At the heart of this site on a PaaI family thioesterase, from the Bacteroidota/Chlorobiota group, sits a loop proline that meets three aromatic side chains of the starting binder. Everything said here about structures and binding comes from computational prediction, with nothing measured.

Target sequence: MNKTVEFFKAQIGKEITQSPSPVGMWLRPVLLNVEEGSIKTEIMIRPEMTNPAGMLHGGMIALISDEIIGATIATLEMSDFYPSVNLYTDFLNGAKLGEKITVETIIIRKGKNIINTECKIYNSHQKLIAKSQSNNIKANSKK

Starting binder, an 80-residue minibinder: NLEEKKKELESLTRQARKVLEKMGNEAQLEYFEKQAKELLDEVDADPSNIDKAIITMYVWLFFYKAIAKALDDDDDDDDD

In silico complex, binder last:
Amino acid sequence: MNKTVEFFKAQIGKEITQSPSPVGMWLRPVLLNVEEGSIKTEIMIRPEMTNPAGMLHGGMIALISDEIIGATIATLEMSDFYPSVNLYTDFLNGAKLGEKITVETIIIRKGKNIINTECKIYNSHQKLIAKSQSNNIKANSKK
Amino acid sequence: NLEEKKKELESLTRQARKVLEKMGNEAQLEYFEKQAKELLDEVDADPSNIDKAIITMYVWLFFYKAIAKALDDDDDDDDD
Repeated sequence: MNKTVEFFKAQIGKEITQSPSPVGMWLRPVLLNVEEGSIKTEIMIRPEMTNPAGMLHGGMIALISDEIIGATIATLEMSDFYPSVNLYTDFLNGAKLGEKITVETIIIRKGKNIINTECKIYNSHQKLIAKSQSNNIKANSKK
Repeated sequence: NLEEKKKELESLTRQARKVLEKMGNEAQLEYFEKQAKELLDEVDADPSNIDKAIITMYVWLFFYKAIAKALDDDDDDDDD
């Protein structure tokens, strides 16, 4: 029934290709699990994602969180566009060049006009490196 | 059958192209055309990819329609 979830489920275990999101494809995530309102992916940290210390850049953590949250909202197959109005990130630990990180999302609340989603990122040792929350609002939600 | 599915894929692709053309960003349209060509090439190489291609283009179209709807409520209304 939900063709977007079907699209993602067909790619479990593979890099996500043929996505309308250029930055999403640039991240080269490997999809590990998908359900309506929840996604788990794995991403390899590449040199262009790092700061001078060879650590995953905080800005990249924010980009990854926002991208995977957007994909998670897409699994709801809503006909409206829900752009982000905020993204709050706690940077808790680091991840190094060459590590694989795990990105897990879950929709916390799907309201009438606002969708709240949580994203947790773990390093290759299963340690939580970041936690993000985002509120996404239905575009042109006028009364 | 395969011919009906090919017509469906062509229709979805044309619809997505039309939405992107209205959005007016040539570079974004060019990116779509590259991706659409890769999808079609996979079908040409192996027709069993036709169902995957249809679902893929449906997701592209659905996404772009949602964006175009949001943009249309801003300034595109003066077309009419």

That proline is the target's Pro20. The binder's third helix runs past it, from the target's helical Phe7 to the loop holding Phe81, while the second helix reaches Gln18, Pro22 and Met25. Each variant makes one edit to the incumbent, the best binder so far.

## Variant 1: Trp60His

Under Trp60His, predicted binding is about the same. In the third helix, tryptophan lies against the target's Gln18, Ser19 and Pro20 and hydrogen-bonds to the Gln18 backbone. Histidine keeps only Ser19 and Pro20, but the binder's Leu39 picks up Gln18, perhaps compensating. The starting design remains the incumbent.

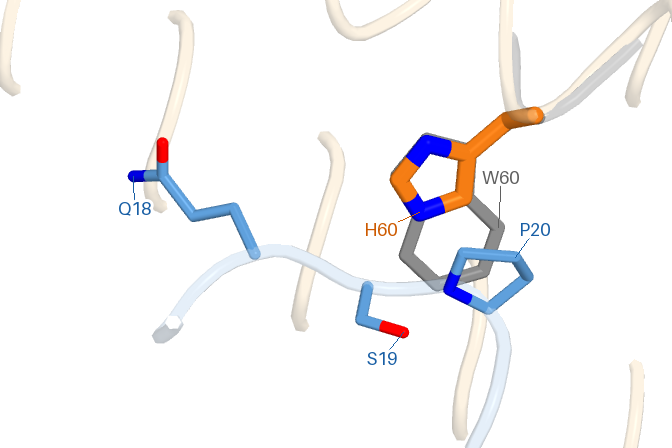
Trp60His beside Gln18, Ser19 and Pro20, with the old side chain gray, the new one orange and target residues blue. Throughout, dashed lines are the polar contacts of just the one model drawn; the text counts only contacts that most of the models share.

## Variant 2: Val59Ser

Val59Ser is predicted to reduce affinity and is dropped. Valine, in the third helix, rests against the target's Thr4 and Phe7. With serine, the complex cannot be modelled reliably. A small polar group is probably a poor partner for that phenyl ring.

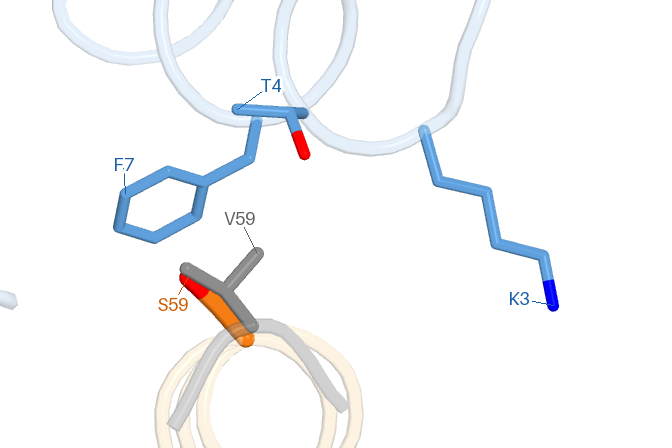
Val59Ser with the target's Lys3, Thr4 and Phe7.

## Variant 3: Trp60Tyr

The computed verdict on Trp60Tyr is neutral, so the incumbent stays. Tyrosine covers the target's Ser19 and Pro20, and its backbone hydrogen bond goes to Ser19 instead of Gln18. The binder's Leu39 again takes up Gln18. In this setting, several different rings seem to serve equally well.

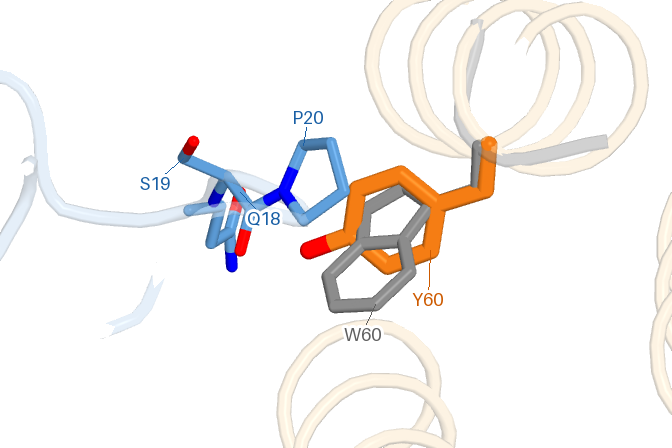
Trp60Tyr with the target's Gln18, Ser19 and Pro20.

## Variant 4: Leu39Phe

With Leu39Phe, modelled binding is essentially unchanged. This second-helix leucine only grazes the target's Gln18, whereas phenylalanine settles against it. More contact with one flexible, polar side chain apparently buys little, and the edit is not kept.

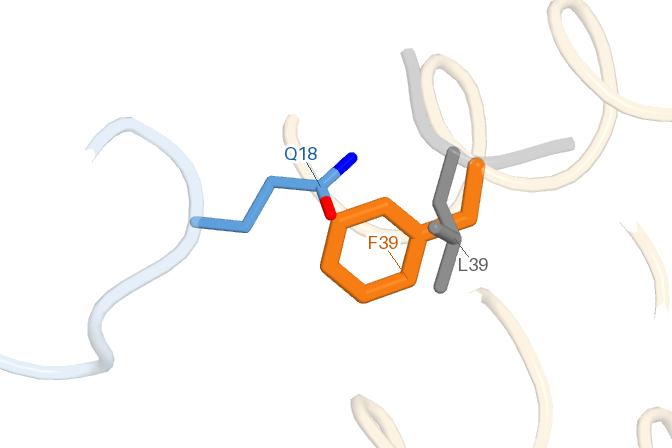
Leu39Phe with the target's Gln18.

## Variant 5: Ala70Lys

Ala70Lys lowers the binder's predicted affinity and is discarded. Near the end of the third helix, alanine touches the target's Phe81, and its backbone hydrogen-bonds to Asn140. Lysine leaves the binder without a dependable docked position, plausibly because a long, charged chain does not fit there.

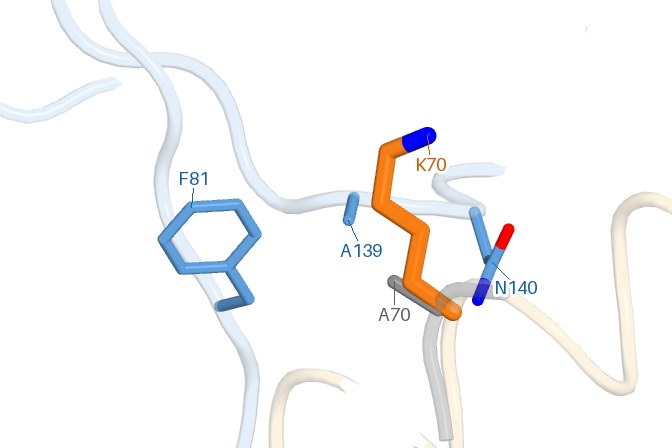
Ala70Lys with the target's Phe81, Ala139 and Asn140.

## Variant 6: Lys52Phe

The prediction for Lys52Phe is enhanced affinity, making this the new incumbent. Early in the third helix, lysine hardly reaches the target's Gln18. Phenylalanine spreads across Phe7, Ala10, Gln11 and Gln18, probably burying a partly hydrophobic patch.

Neighbouring binder residues adjust. Ile55 gains the target's Lys3, and Leu39 and Thr56 gain Gln18. Glu42 and Trp60 lose their hydrogen bonds to Gln18, with Trp60 leaving it altogether.

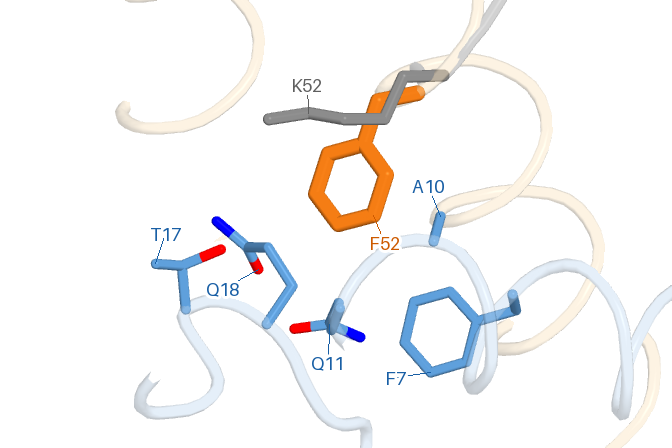
Lys52Phe with the target's Phe7, Ala10, Gln11, Thr17 and Gln18.

## Variant 7: Ile55Val

Under Ile55Val, binding is expected to weaken, so isoleucine stays. From the third helix it spans the target's Lys3, Glu6 and Phe7, while valine, one carbon shorter, reaches only Phe7. The binder's Leu39 and Phe52 also lose Gln18, and a new contact between its Asp73 and the target's Asn140 apparently cannot compensate.

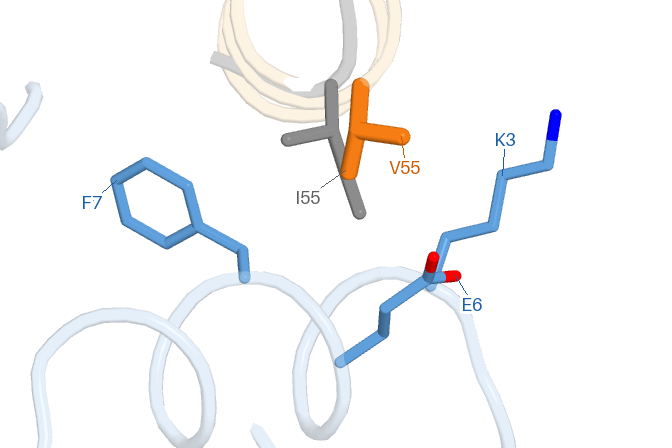
Ile55Val with the target's Lys3, Glu6 and Phe7.

## Variant 8: Phe62Leu

In the modelled complex, Phe62Leu reduces affinity and is set aside. This third-helix ring lies along the target's Glu77, Met78 and Ser79, but leucine holds only Glu77. Hydrogen bonds appear elsewhere, from the binder's Glu42 to Gln18 and Asp73 to Asn140, yet the lost coverage seems to matter more.

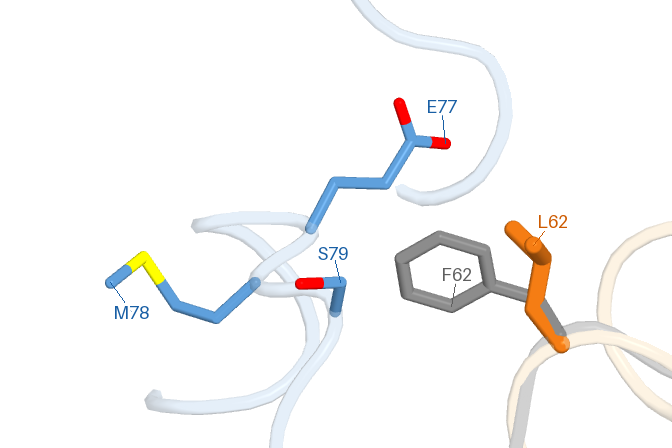
Phe62Leu with the target's Glu77, Met78 and Ser79.

## Variant 9: Ile67Phe

Ile67Phe comes out with weaker predicted binding, and the incumbent stands. At this third-helix position, both side chains touch the target's Phe81, so the contacts do not explain the decline. Pairing two aromatic rings is no guarantee of a gain.

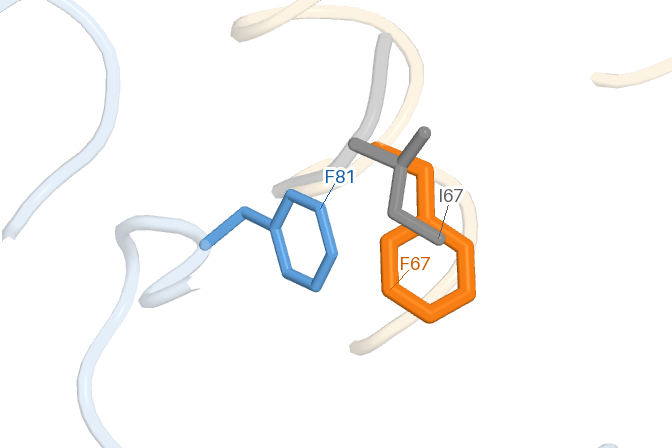
Ile67Phe with the target's Phe81.

## Variant 10: Ala66Tyr

With Ala66Tyr, predicted binding is far worse, and the edit is dropped. Alanine tucks the third helix against the target's Asp80 and Phe81. The tyrosine variant yields no trustworthy pose, suggesting there is too little room for a ring.

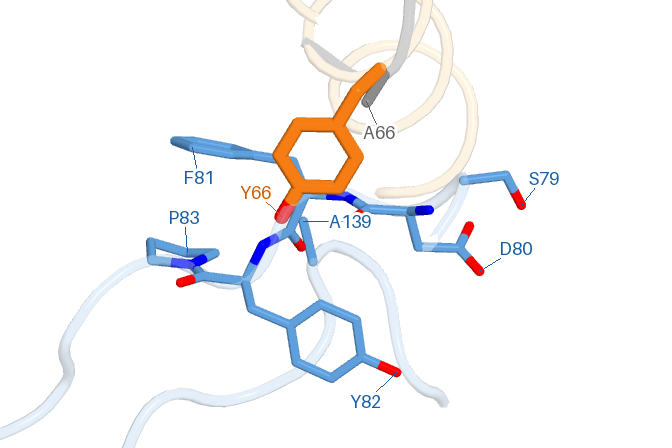
Ala66Tyr laid onto the earlier design's pose, with the target's Ser79, Asp80, Phe81, Tyr82, Pro83 and Ala139.

## Variant 11: Ala66Trp

Ala66Trp brings a large drop in computed affinity and is also dropped. Alanine's close fit against the target's Asp80 and Phe81 again gives way to an uncertain complex. Two bulky rings with the same result point toward a size limit.

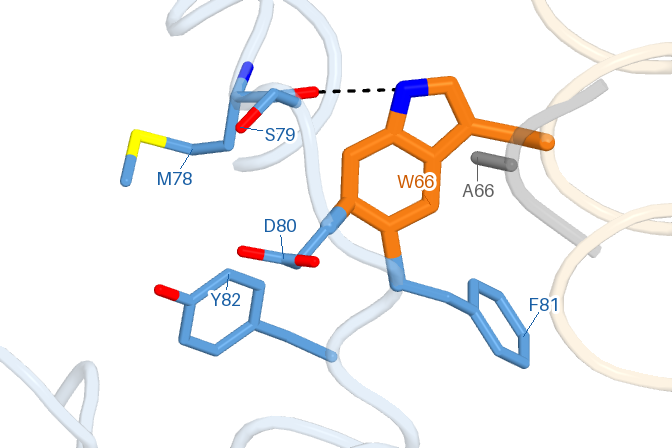
Ala66Trp with the target's Met78, Ser79, Asp80, Phe81 and Tyr82.

## Variant 12: Phe62Tyr

The modelled effect of Phe62Tyr is reduced affinity, so phenylalanine remains. Tyrosine keeps the target's Glu77 and Met78 and adds a hydrogen bond to the Glu77 backbone, but loses Ser79. Accommodating the hydroxyl may pull the ring from its better position.

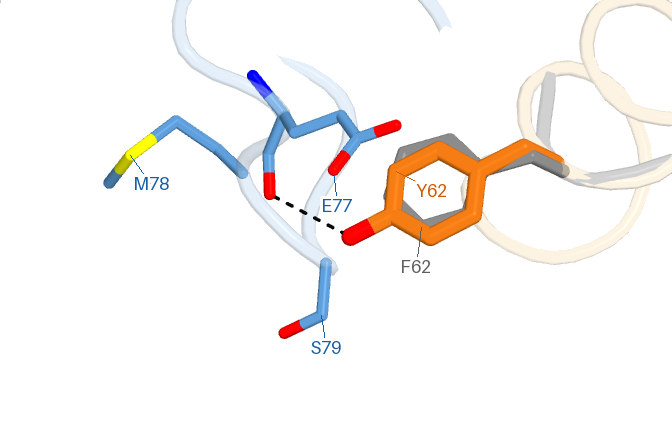
Phe62Tyr with the target's Glu77, Met78 and Ser79.

## Variant 13: Trp60His

Under Trp60His, now alongside Phe52, predicted binding is far better, and the variant becomes the incumbent. Histidine preserves tryptophan's contacts with the target's Ser19 and Pro20 and adds a hydrogen bond to Gln18.

The binder's second helix engages too: Tyr31 meets Pro20 and hydrogen-bonds to the Ser19 backbone, and the backbone of Gln35 bonds to Gln18, although Phe52 loses its Gln18 contact. This edit was neutral before Lys52Phe. A likely reading is that Phe52 had already cost tryptophan its hold on Gln18, and the smaller, polar ring lets the loop settle closer.

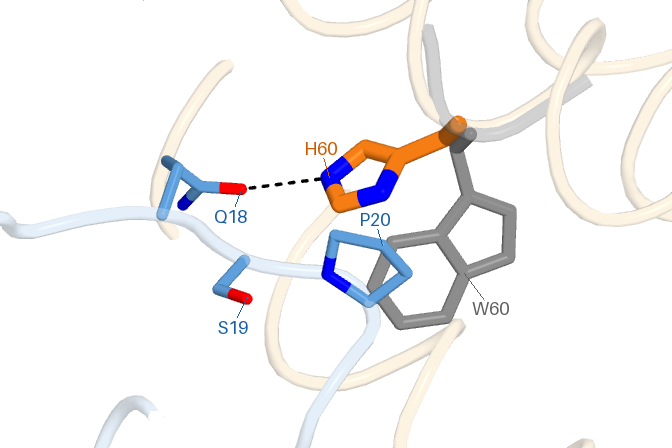
Trp60His with the target's Gln18, Ser19 and Pro20.

## Variant 14: Glu38Gln

Glu38Gln raises predicted affinity and is carried forward. The second-helix glutamate merely brushes the target's Thr17 and Gln18, whereas glutamine hydrogen-bonds to the Thr17 backbone. Its amide can donate a hydrogen bond, which a charged carboxylate cannot, and this may explain the gain.

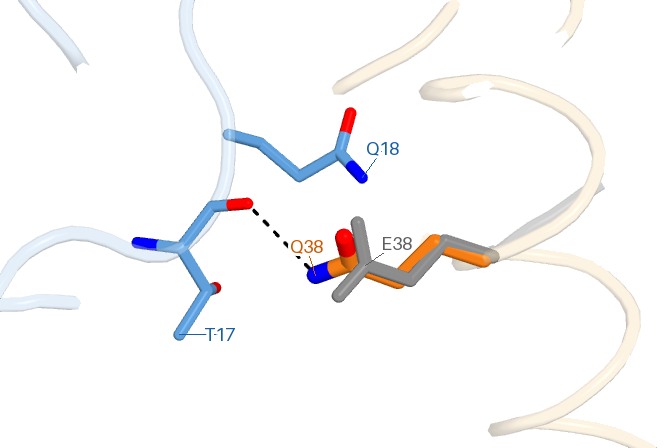
Glu38Gln with the target's Thr17 and Gln18.

## Variant 15: Phe62Met

The computed outcome for Phe62Met is weaker binding, leaving the incumbent in place. Methionine makes no lasting contact where phenylalanine covers the target's Glu77, Met78 and Ser79. All three replacements here lose Ser79, suggesting that the flat, plain ring fits this loop particularly well.

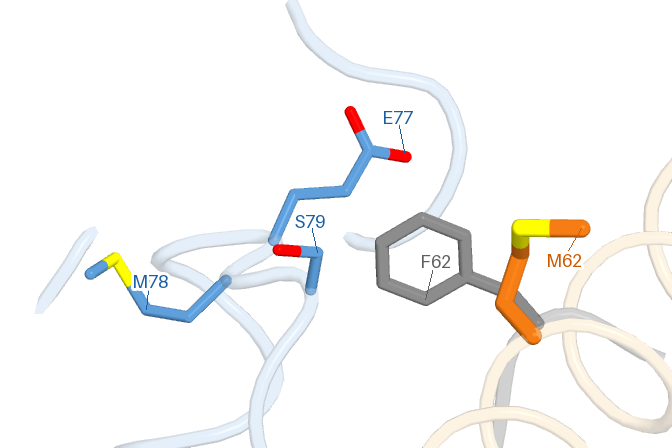
Phe62Met with the target's Glu77, Met78 and Ser79.

## Variant 16: Thr56Ala

With Thr56Ala, modelled binding improves, giving a new incumbent. Both side chains touch the target's Phe7 and Gln18 from the third helix, so the differences lie elsewhere. The binder's Gln28 gains Pro22 and a hydrogen bond to the Pro20 backbone, and Tyr31 bonds to the Ser21 backbone, while His60 loses Ser19. Less bulk may let the second helix seat more closely.

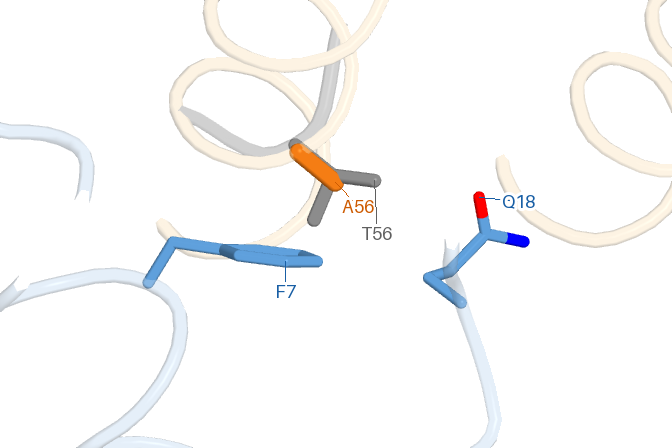
Thr56Ala with the target's Phe7 and Gln18.

## Variant 17: Asp73Asn

Asp73Asn is predicted to be roughly affinity-neutral and is not adopted. In the loop after the third helix, aspartate touches the target's Lys143, while asparagine touches Asn140 instead. Neither the charge nor the partner seems important at this edge.

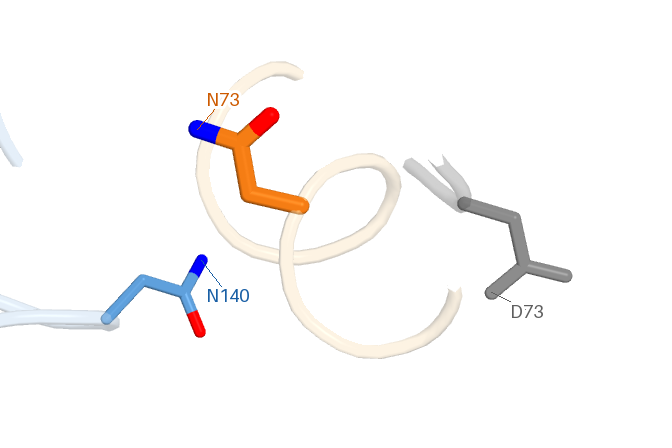
Asp73Asn with the target's Asn140, the old binder laid onto the new pose.

## Variant 18: Tyr64Asn

The prediction for Tyr64Asn is little change, so the incumbent stays. The third-helix tyrosine leans on the target's Pro20, and asparagine finds no consistent partner. The binder's Val59 gains contact with Pro20, however, which may cover the loss.

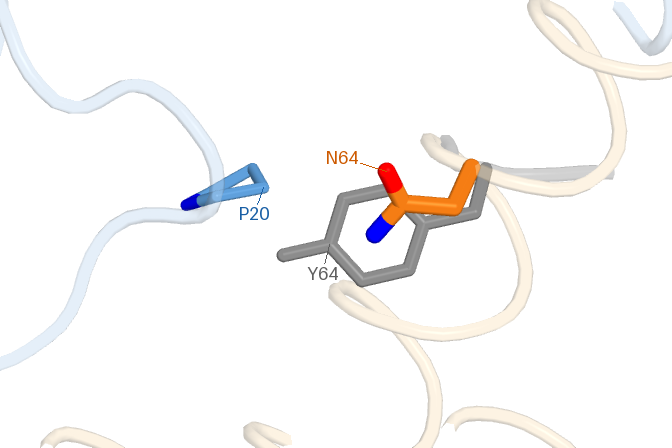
Tyr64Asn with the target's Pro20.

## Variant 19: Leu39Phe

Under Leu39Phe, predicted binding is now far worse, and leucine is retained. Either side chain touches the target's Gln18. With phenylalanine, though, the binder's Gln28 loses Pro22 and its bond to the Pro20 backbone, and Tyr31 loses its bond to the Ser19 backbone. Glu42 bonding to Gln18 and Val59 reaching Pro20 do not make up for it. Bulk that was harmless earlier probably disturbs the closer fit that has since developed.

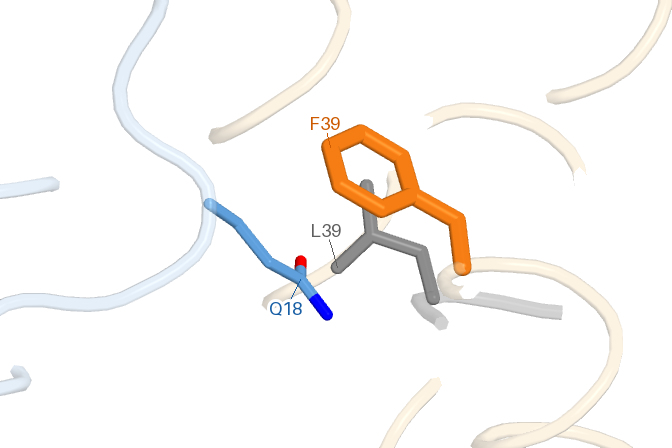
Leu39Phe with the target's Gln18.

## What this target wants

The best design overall combines Glu38Gln, Lys52Phe, Thr56Ala and Trp60His. It is predicted to bind far better than the start, with a confidently modelled interface.

Final binder: NLEEKKKELESLTRQARKVLEKMGNEAQLEYFEKQAKQLLDEVDADPSNIDFAIIAMYVHLFFYKAIAKALDDDDDDDDD

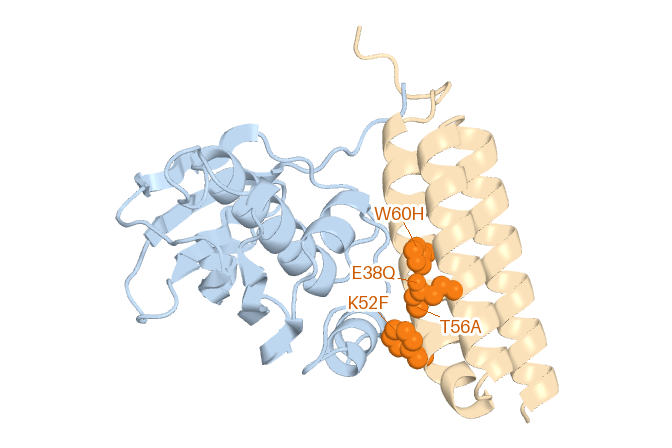
The final complex, with the target pale blue, the binder pale orange and side chains that differ from the start as orange spheres.

Around the target's Phe7, the predictions favor hydrophobic cover from the binder's Phe52, Ile55 and Val59, with a small alanine at 56. Shortening Ile55 or putting serine at 59 is disfavored.

Along the target's loop from Thr17 to Pro22, they favor neutral hydrogen-bonding groups, many aimed at backbone atoms: the binder's Gln28, Tyr31, Gln35, Gln38 and, once Phe52 is present, His60. With that network in place, position 39 is better as leucine than phenylalanine.

From the target's Glu77 to Phe81, they favor the binder's Phe62, Ala66, Ile67 and Ala70, while its Lys69 keeps an untested salt bridge to Asp80. Binder positions 64 and 73 appear more forgiving. The computed results argue against rings at 66, phenylalanine at 67, lysine at 70, and leucine, tyrosine or methionine at 62.